User: How does this nanobody sit on its target, an anti-sigma factor antagonist from a Bacillota bacterium?

Target: MEQQFKVLDDVLLVSLTGELDLHTSKPMKDSIDNYLKENPKIKNILMDLEYVDFIDSTGLVVIIGRYRAIQERGGKLIFVKASPRVKRLLEISGVERIASFVDSTNEALLKLGRDSSGR

Starting nanobody: EVQLVESGGGLVQPGGSLRLSCTTSTSLSGLIAVGWYRQAPGKQRELVASIIGPDFIYYADSMKGRFTISRDNARNTVFLEMNNLTTEDTAVYYCNAARIDRSRDPYDYWGQGTQVTVSS

The predicted pose of the binder on its target:
Amino acid sequence: MEQQFKVLDDVLLVSLTGELDLHTSKPMKDSIDNYLKENPKIKNILMDLEYVDFIDSTGLVVIIGRYRAIQERGGKLIFVKASPRVKRLLEISGVERIASFVDSTNEALLKLGRDSSGR
Amino acid sequence: EVQLVESGGGLVQPGGSLRLSCTTSTSLSGLIAVGWYRQAPGKQRELVASIIGPDFIYYADSMKGRFTISRDNARNTVFLEMNNLTTEDTAVYYCNAARIDRSRDPYDYWGQGTQVTVSS
């Protein structure tokens, strides 16, 4: 499982590869929490799921918890490039009620009122 | 709070079958995920099978074709039917569930576990 993080103005971009499960969810949670602590201006999270194969219950818990952390800041959680399998998983689990799905990072930034340069 | 109680573990011969049950203290339809994990001696706990939402089912690759997860919403019970067991399936099997809690951070709930021993 590889995890990459990038700050674009008030947006934290999280890129994940592999499975989000019992062993990978805690490192992701800890990294996101650290970015939120070190960057008080972050209000939104974009999760790039292009290379994510599966999310188990422990991964879903971490995602929902990070949504609540962002919601407390008045922000949004957006999923980018989820595969049909992962999108169906998130939709039938009810997570889509707290987050949006888009097909590209540019589309996500536009949904947040920004262009591709983060403005 | 969600309480999970596993049952159905025990001693079984190689090639045998066993059915585990997990009874939840709340409606299964109120949980975003339920599933089974296992932990063999000296190993990390690993996913066996999961039901996400109403009917999305996932099996870890090594269990595919041998194990079946199912549930009975009326009885708040999740099942794991295990077939063609080998000694490598010997482990404590744990039920797991996740719920969105409006008043607190979401949390995984774990049962106490039930021992499955596959031995000649």
């Amino acid at each position: 499982m590889e995890q990459q993080f990038k700050v674009l103005d008030d947006v934290l971009l999280v890129s994940l590869t592999g499975e989000l499960d019992l062993h990978t969810s805690k490192p992701m949670k800890d990294s996101i929490d650290n970015y939120l602590k070190e960057n008080p201006k972050i209000k939104n999270i974009l999760m790039d799921l292009e290379y994510v194969d599966f999310i188990d219950s422990t991964g879903l818990v971490v995602i929902i918890g990070r949504y609540r952390a962002i919601q407390e800041r008045g922000g949004k959680l957006i999923f980018v490039k989820a595969s049909p399998r992962v999108k169906r998983l998130l939709e039938i689990s009810g997570v889509e009620r707290i987050a949006s799905f888009v097909d590209s990072t540019n589309e996500a930034l536009l949904k947040l009122g920004r262009d591709s340069s983060g403005r | 709070e969600v309480q999970l109680v596993e049952s159905g573990g025990g001693l079984v011969q190689p090639g045998g079958s066993l059915r585990l049950s997990c009874t939840t203290s709340t409606s299964l339809s109120g949980l975003i995920a339920v599933g089974w994990y296992r932990q063999a001696p000296g190993k990390q706990r690993e996913l066996v099978a999961s039901i996400i939402g109403p009917d999305f089912i996932y099996y870890a690759d090594s269990m595919k074709g041998r194990f079946t997860i199912s549930r009975d919403n009326a009885r708040n019970t999740v099942f794991l039917e295990m077939n063609n067991l080998t000694t490598e399936d010997t482990a404590v099997y744990y039920c797991n569930a996740a719920r969105i809690d409006r008043s607190r951070d979401p949390y995984d709930y774990w049962g106490q576990g039930t021992q499955v021993t596959v031995s000649s």

Reply: The structures and outcomes here are all model predictions, with no experiment behind them. Residues are numbered sequentially along each chain, not by an antibody scheme.

The nanobody's CDR2 covers target F54 and the helix carrying R85, R88, L89 and I92. CDR3 lies along target V61, I64, G65 and R68, while CDR1 touches target S57 and L60. The framework joins in, meeting target L22 and H23 and hydrogen bonding through Y37 to target D56 and S57.

User: In CDR2, D55 forms a salt bridge with target R88, and F56 rests against target R85, R88, L89 and I92. What does D55Q+F56V do?

Reply: It is expected to hurt, and no reliable pose emerges. Losing a charge pair and a broad aromatic surface together is a plausible cause, though their shares cannot be separated.

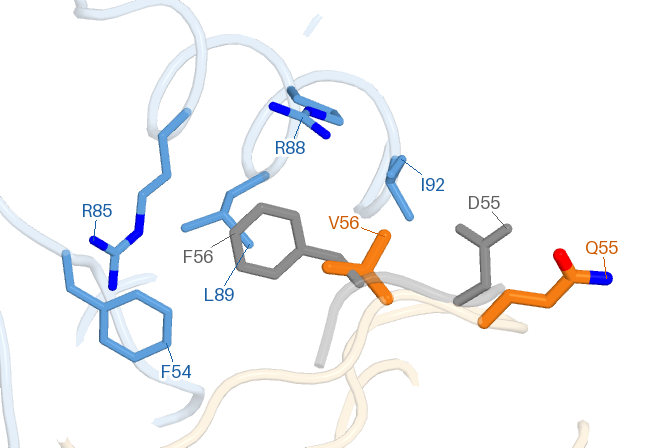
D55Q+F56V near target R85, R88, L89 and I92, with old side chains gray, new ones orange and target residues blue. Each close-up shows one of several predicted models, with close polar atoms joined by dashes; the description keeps to bonds found in a majority of the models.

User: What about G53R+P54I? In the same loop, G53 grazes target I92 and S93, and P54 leans on target I92.

Reply: This pair is expected to hurt, leaving the nanobody without a convincing placement. Glycine and proline often shape turns, so the edits may distort CDR2 or crowd the target helix.

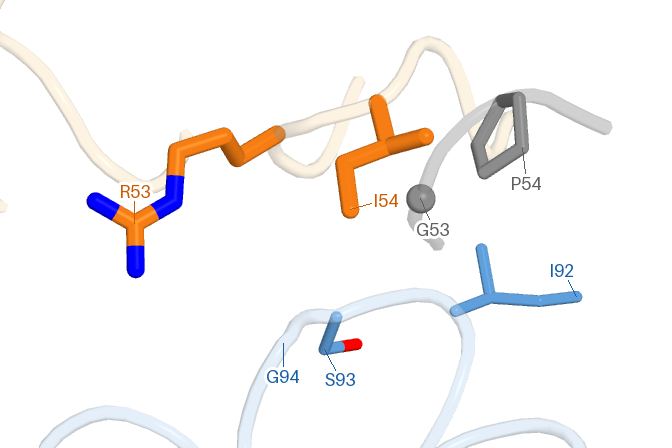
G53R+P54I beside target I92, S93 and G94.

User: R102 in CDR3 only brushes target R68. How does R102Y fare?

Reply: It is expected to help, and this design becomes the parent sequence. Y102 lies against target I98 and hydrogen bonds to the backbone of target G94, while its own backbone bonds to target R68. Binder D105 gains a salt bridge with that arginine as binder D101 loses its backbone bond to it. An uncharged side chain probably suits this partly nonpolar, positively charged patch better than arginine.

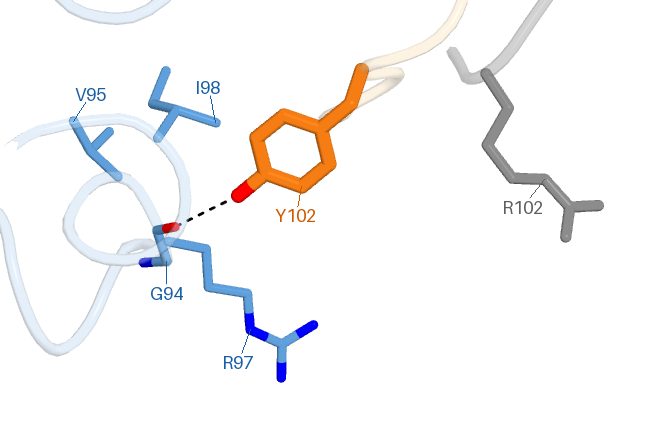
R102Y near target G94, R97 and I98, with the old binder laid onto the new pose.

User: In CDR2, S50 skims target F54, while Y58 packs against it and hydrogen bonds to target E19. What happens with S50Y+Y58N?

Reply: Little change is expected, so the parent sequence stays. Y50 spreads over target F54, D56 and S57, hydrogen bonding to S57. N58 keeps touching target F54 but bonds to target R85 instead of E19. More hydrogen bonds appear elsewhere, yet the added contacts bring no clear predicted benefit.

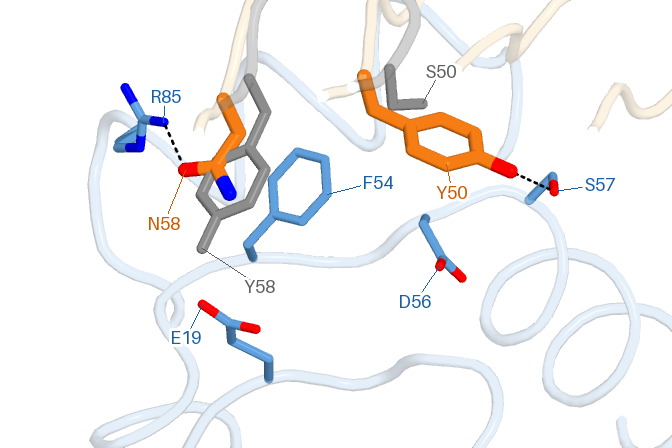
S50Y+Y58N among target E19, F54, D56, S57 and R85.

User: Y102 touches target R68, G94 and I98. What if it becomes leucine, Y102L?

Reply: The expected effect is neutral, and tyrosine stays. L102 nestles against target Y67 and I98 and keeps the backbone bond to target R68, though binder L47 leaves target F54. The tyrosine's bond to target G94 therefore seems dispensable.

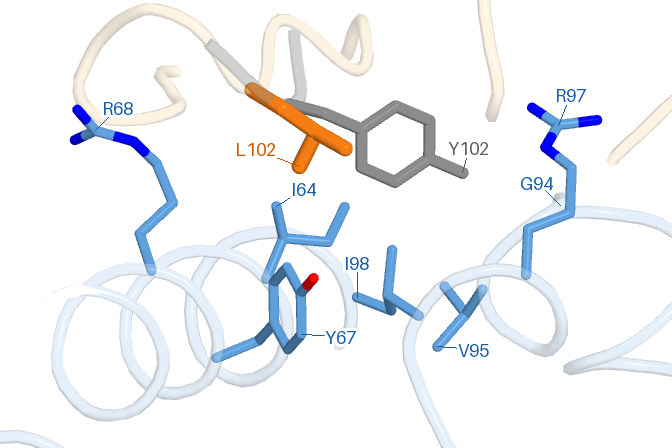
Y102L near target Y67, R68, G94 and I98.

User: A98 in CDR3 sits against target S57. And A98S?

Reply: That edit is expected to hurt. S98 only grazes target S57 and V61, although binder D108 gains contact with target T58. A hydroxyl with no evident partner probably suits this close spot less well than a plain methyl group.

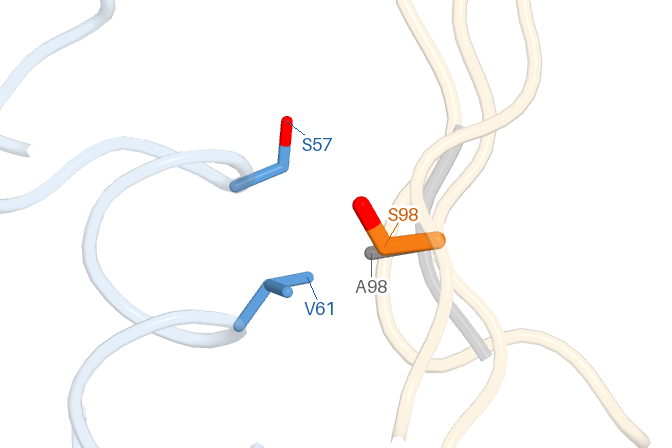
A98S beside target S57 and V61.

User: P106 in CDR3 lies on target V61, I64 and G65. What comes of P106G?

Reply: It is expected to make little difference, and proline is retained. G106 has no stable contact, and binder Y102 also loses its hold on target R68, G94 and I98. The contacts do not explain why so much loss is tolerated.

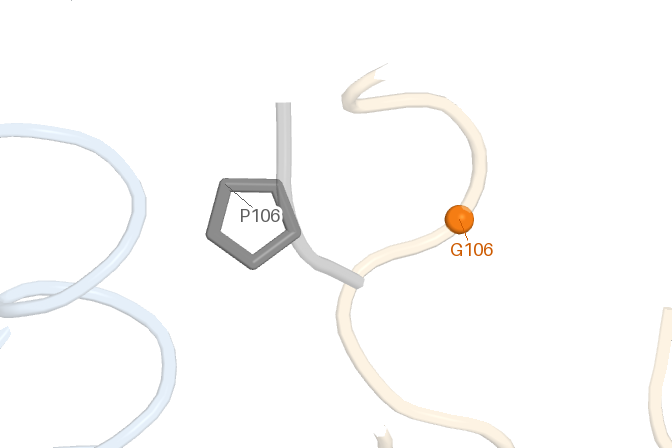
P106G, with the old binder laid onto the new pose and no target residue close enough to draw.

User: How about A33T+Y102R? A33 in CDR1 abuts target S57, and Y102 reaches target R68, G94 and I98.

Reply: The pair is expected to hurt greatly, with no dependable pose. Restoring R102 makes this the starting design plus A33T. Since the starting design does settle on the target, threonine is implicated, perhaps because its branched side chain crowds target S57.

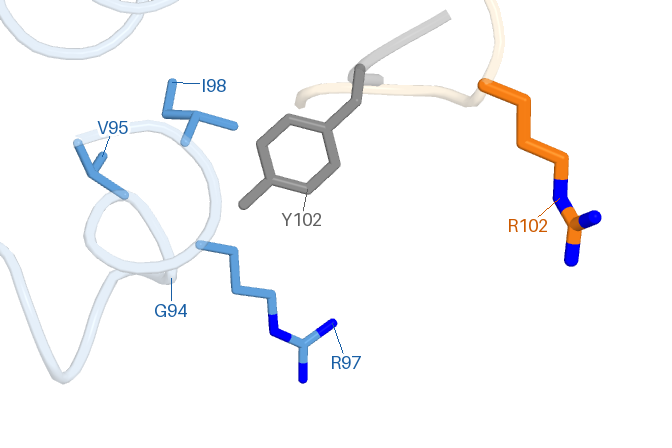
Y102R near target G94, R97 and I98, with the variant laid onto the earlier design's pose.

User: S103 in CDR3 makes glancing contact with target R68. What does S103T change?

Reply: Next to nothing is expected, and the edit is dropped. T103 meets target R68 just as lightly, so its extra methyl group apparently finds nothing to fill.

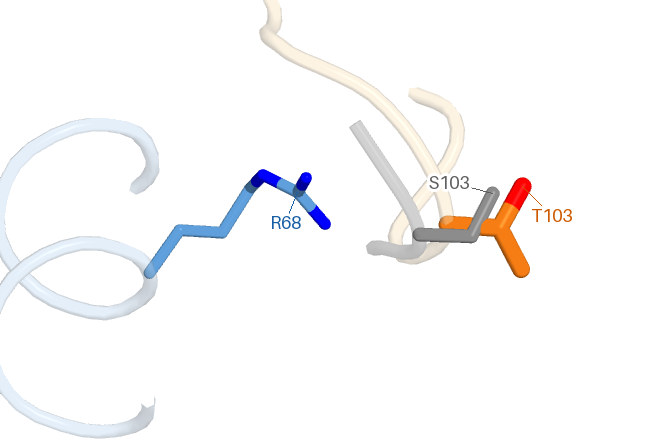
S103T beside target R68.

User: Consider G53M+Y58E. G53 just reaches target I92, and Y58 contacts target E19 and F54.

Reply: These edits are expected to hurt badly, and the pose becomes uncertain. Glutamate would bring a negative charge near target E19 while removing a ring from target F54. Methionine may also disturb the turn, as both designs replacing G53 lose their pose, but neither isolates that edit.

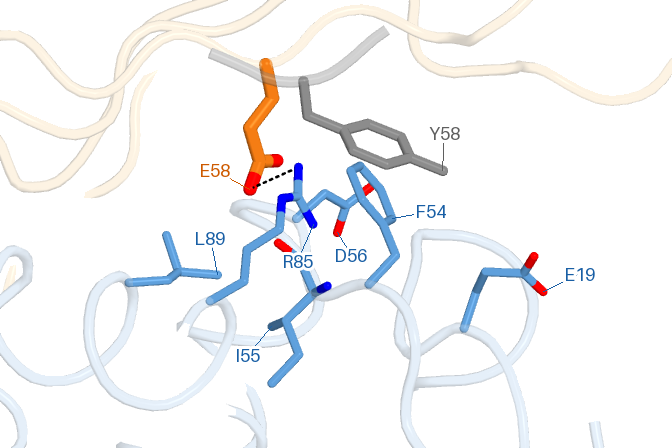
Y58E near target E19, F54 and R85.

User: In the parent sequence, P54 only brushes target I92, as S103 does target R68. What about P54S+S103R?

Reply: No real shift is expected, so neither edit is kept. Both new residues make the same faint contacts, and binder Y102 loses its bond to target G94. Both positions seem peripheral enough to accept different chemistry.

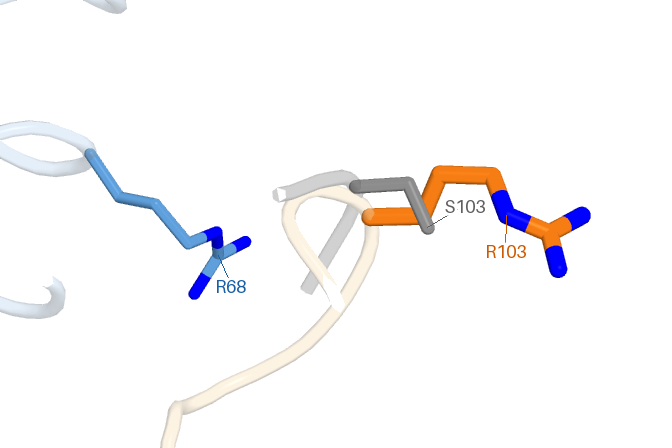
S103R beside target R68.

User: And P54G+Y102L, with P54 lightly on target I92 and Y102 at target R68, G94 and I98?

Reply: The design is expected to match the parent sequence, which stays. G54 makes no lasting contact, while L102 again meets target Y67, R68 and I98. Leucine alone is also neutral, so the proline appears unnecessary for holding CDR2 in place.

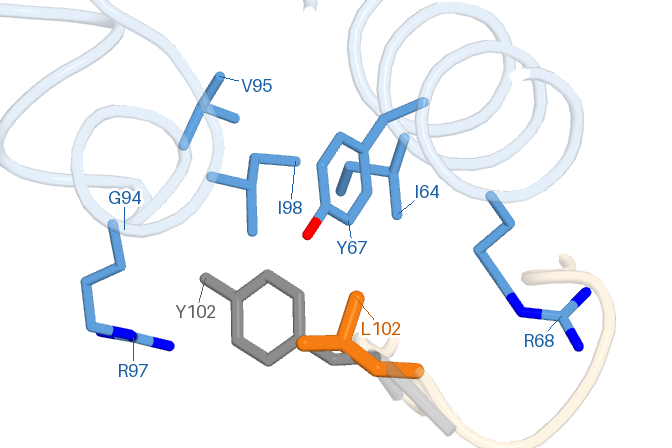
Y102L near target Y67, R68 and I98.

User: Y58 contacts target E19 and F54, and R104 in CDR3 bonds through its backbone to target R68. How does Y58H+R104F do?

Reply: It is expected to help, and both edits enter the parent sequence. H58 stays on target F54 and hydrogen bonds to target R85 in place of E19. F104 settles on target I98, while binder Y102 gives up its contacts. Phenylalanine may cover that nonpolar spot while removing a positive charge near target R68, and histidine offers both a ring and polar atoms. Either edit could account for the gain.

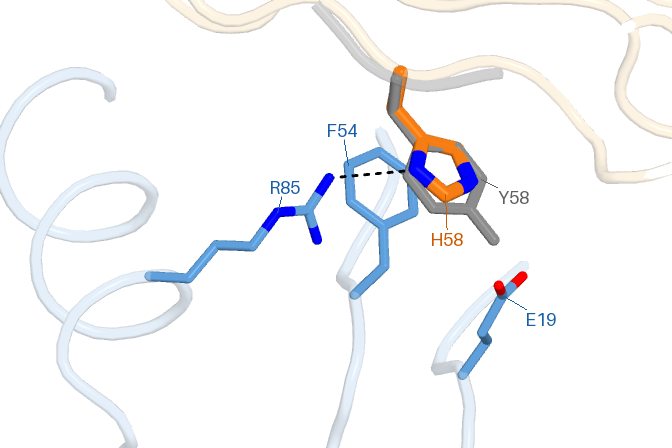
Y58H among target E19, F54 and R85.

User: P106 lies on target V61, I64 and G65, and D108, also in CDR3, now just skims target V61. What follows from P106F+D108S?

Reply: Together they are expected to hurt. F106 keeps target V61 and I64 but loses G65, S108 remains marginal, and binder Q44 gains a hydrogen bond to target H23. The large ring may fit poorly against the helix, though losing the aspartate could matter too.

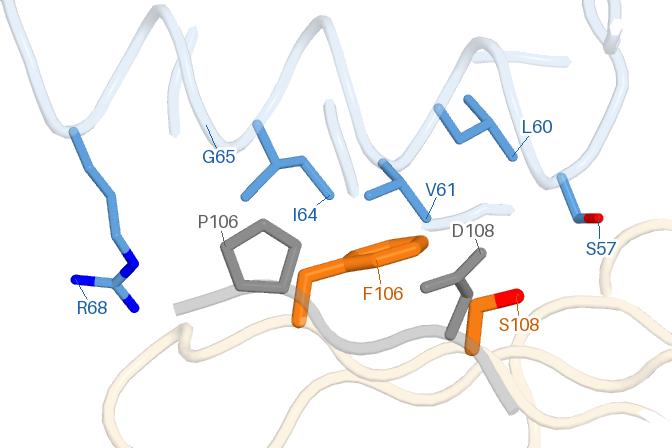
P106F+D108S near target V61, I64, G65 and R68.

User: I52 in CDR2 touches target F54, D56, L60, L89 and I92, while Y102 now has no steady partner. What about I52V+Y102S?

Reply: This combination is expected to help and becomes the parent sequence. V52 fits against target F54, L89 and S93, and S102 stays clear of the target. Binder S50 now packs against target F54, binder H58 bonds to target E19, and binder Y37 bonds to the backbone of target L22. The shorter valine may let CDR2 seat better, but shedding an idle tyrosine could also contribute.

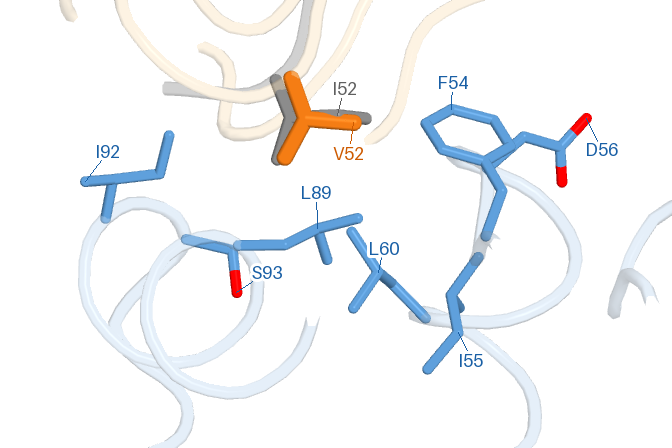
I52V among target F54, D56, L60, L89, I92 and S93.

User: D55 pairs with target R88, and P106 rests on target V61, I64 and G65. What is the effect of D55E+P106E?

Reply: It is expected to hurt a great deal. E55 preserves the salt bridge, and E106 still touches target V61 and I64 but not G65. A charge on that nonpolar surface may be costly, or the longer acid at 55 may strain CDR2; the design cannot distinguish these.

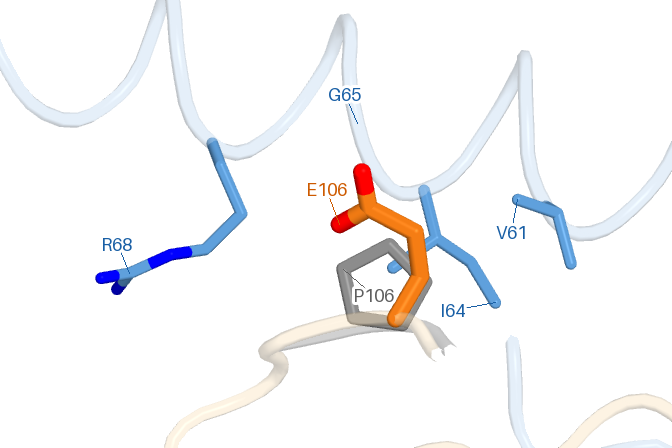
P106E near target V61, I64, G65 and R68.

User: Which design is best overall, and what does this target want?

Reply: The best carries I52V+Y58H+Y102S+R104F. It is predicted to be far better than the start, with a confidently modelled interface.

Best design: EVQLVESGGGLVQPGGSLRLSCTTSTSLSGLIAVGWYRQAPGKQRELVASIVGPDFIHYADSMKGRFTISRDNARNTVFLEMNNLTTEDTAVYYCNAARIDSSFDPYDYWGQGTQVTVSS

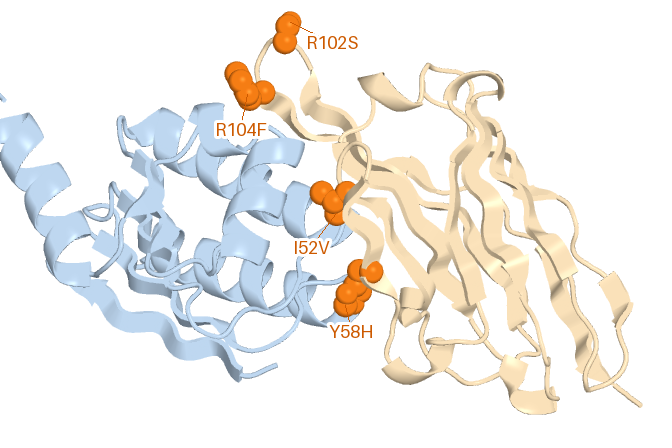
The whole final complex, with the target pale blue, the binder pale orange and side chains that differ from the start as orange spheres.

The predictions favor a CDR2 with compact, nonpolar V52 and aromatic F56 over target F54 and L89, acidic D55 facing target R88, and a hydrogen-bonding ring such as H58 between target E19 and F54. Around target S57, they favor small alanines at binder positions 33 and 98. In CDR3, the favored design places nonpolar I100 and P106 on the helix around target I64, F104 on target R97 and I98, and D105 against target R68. Framework Y37, Q44, R45 and W110 hold the region around target L22 and H23, though no edit probes them.

Binder positions 54 and 103 look tolerant, and 102 can be small in the design carrying F104. The predictions argue against threonine at 33 and serine at 98. On the weaker evidence of paired edits, they also discourage replacing G53, giving up D55 and F56, placing an acid at 58, or putting a bulky or charged side chain at 106.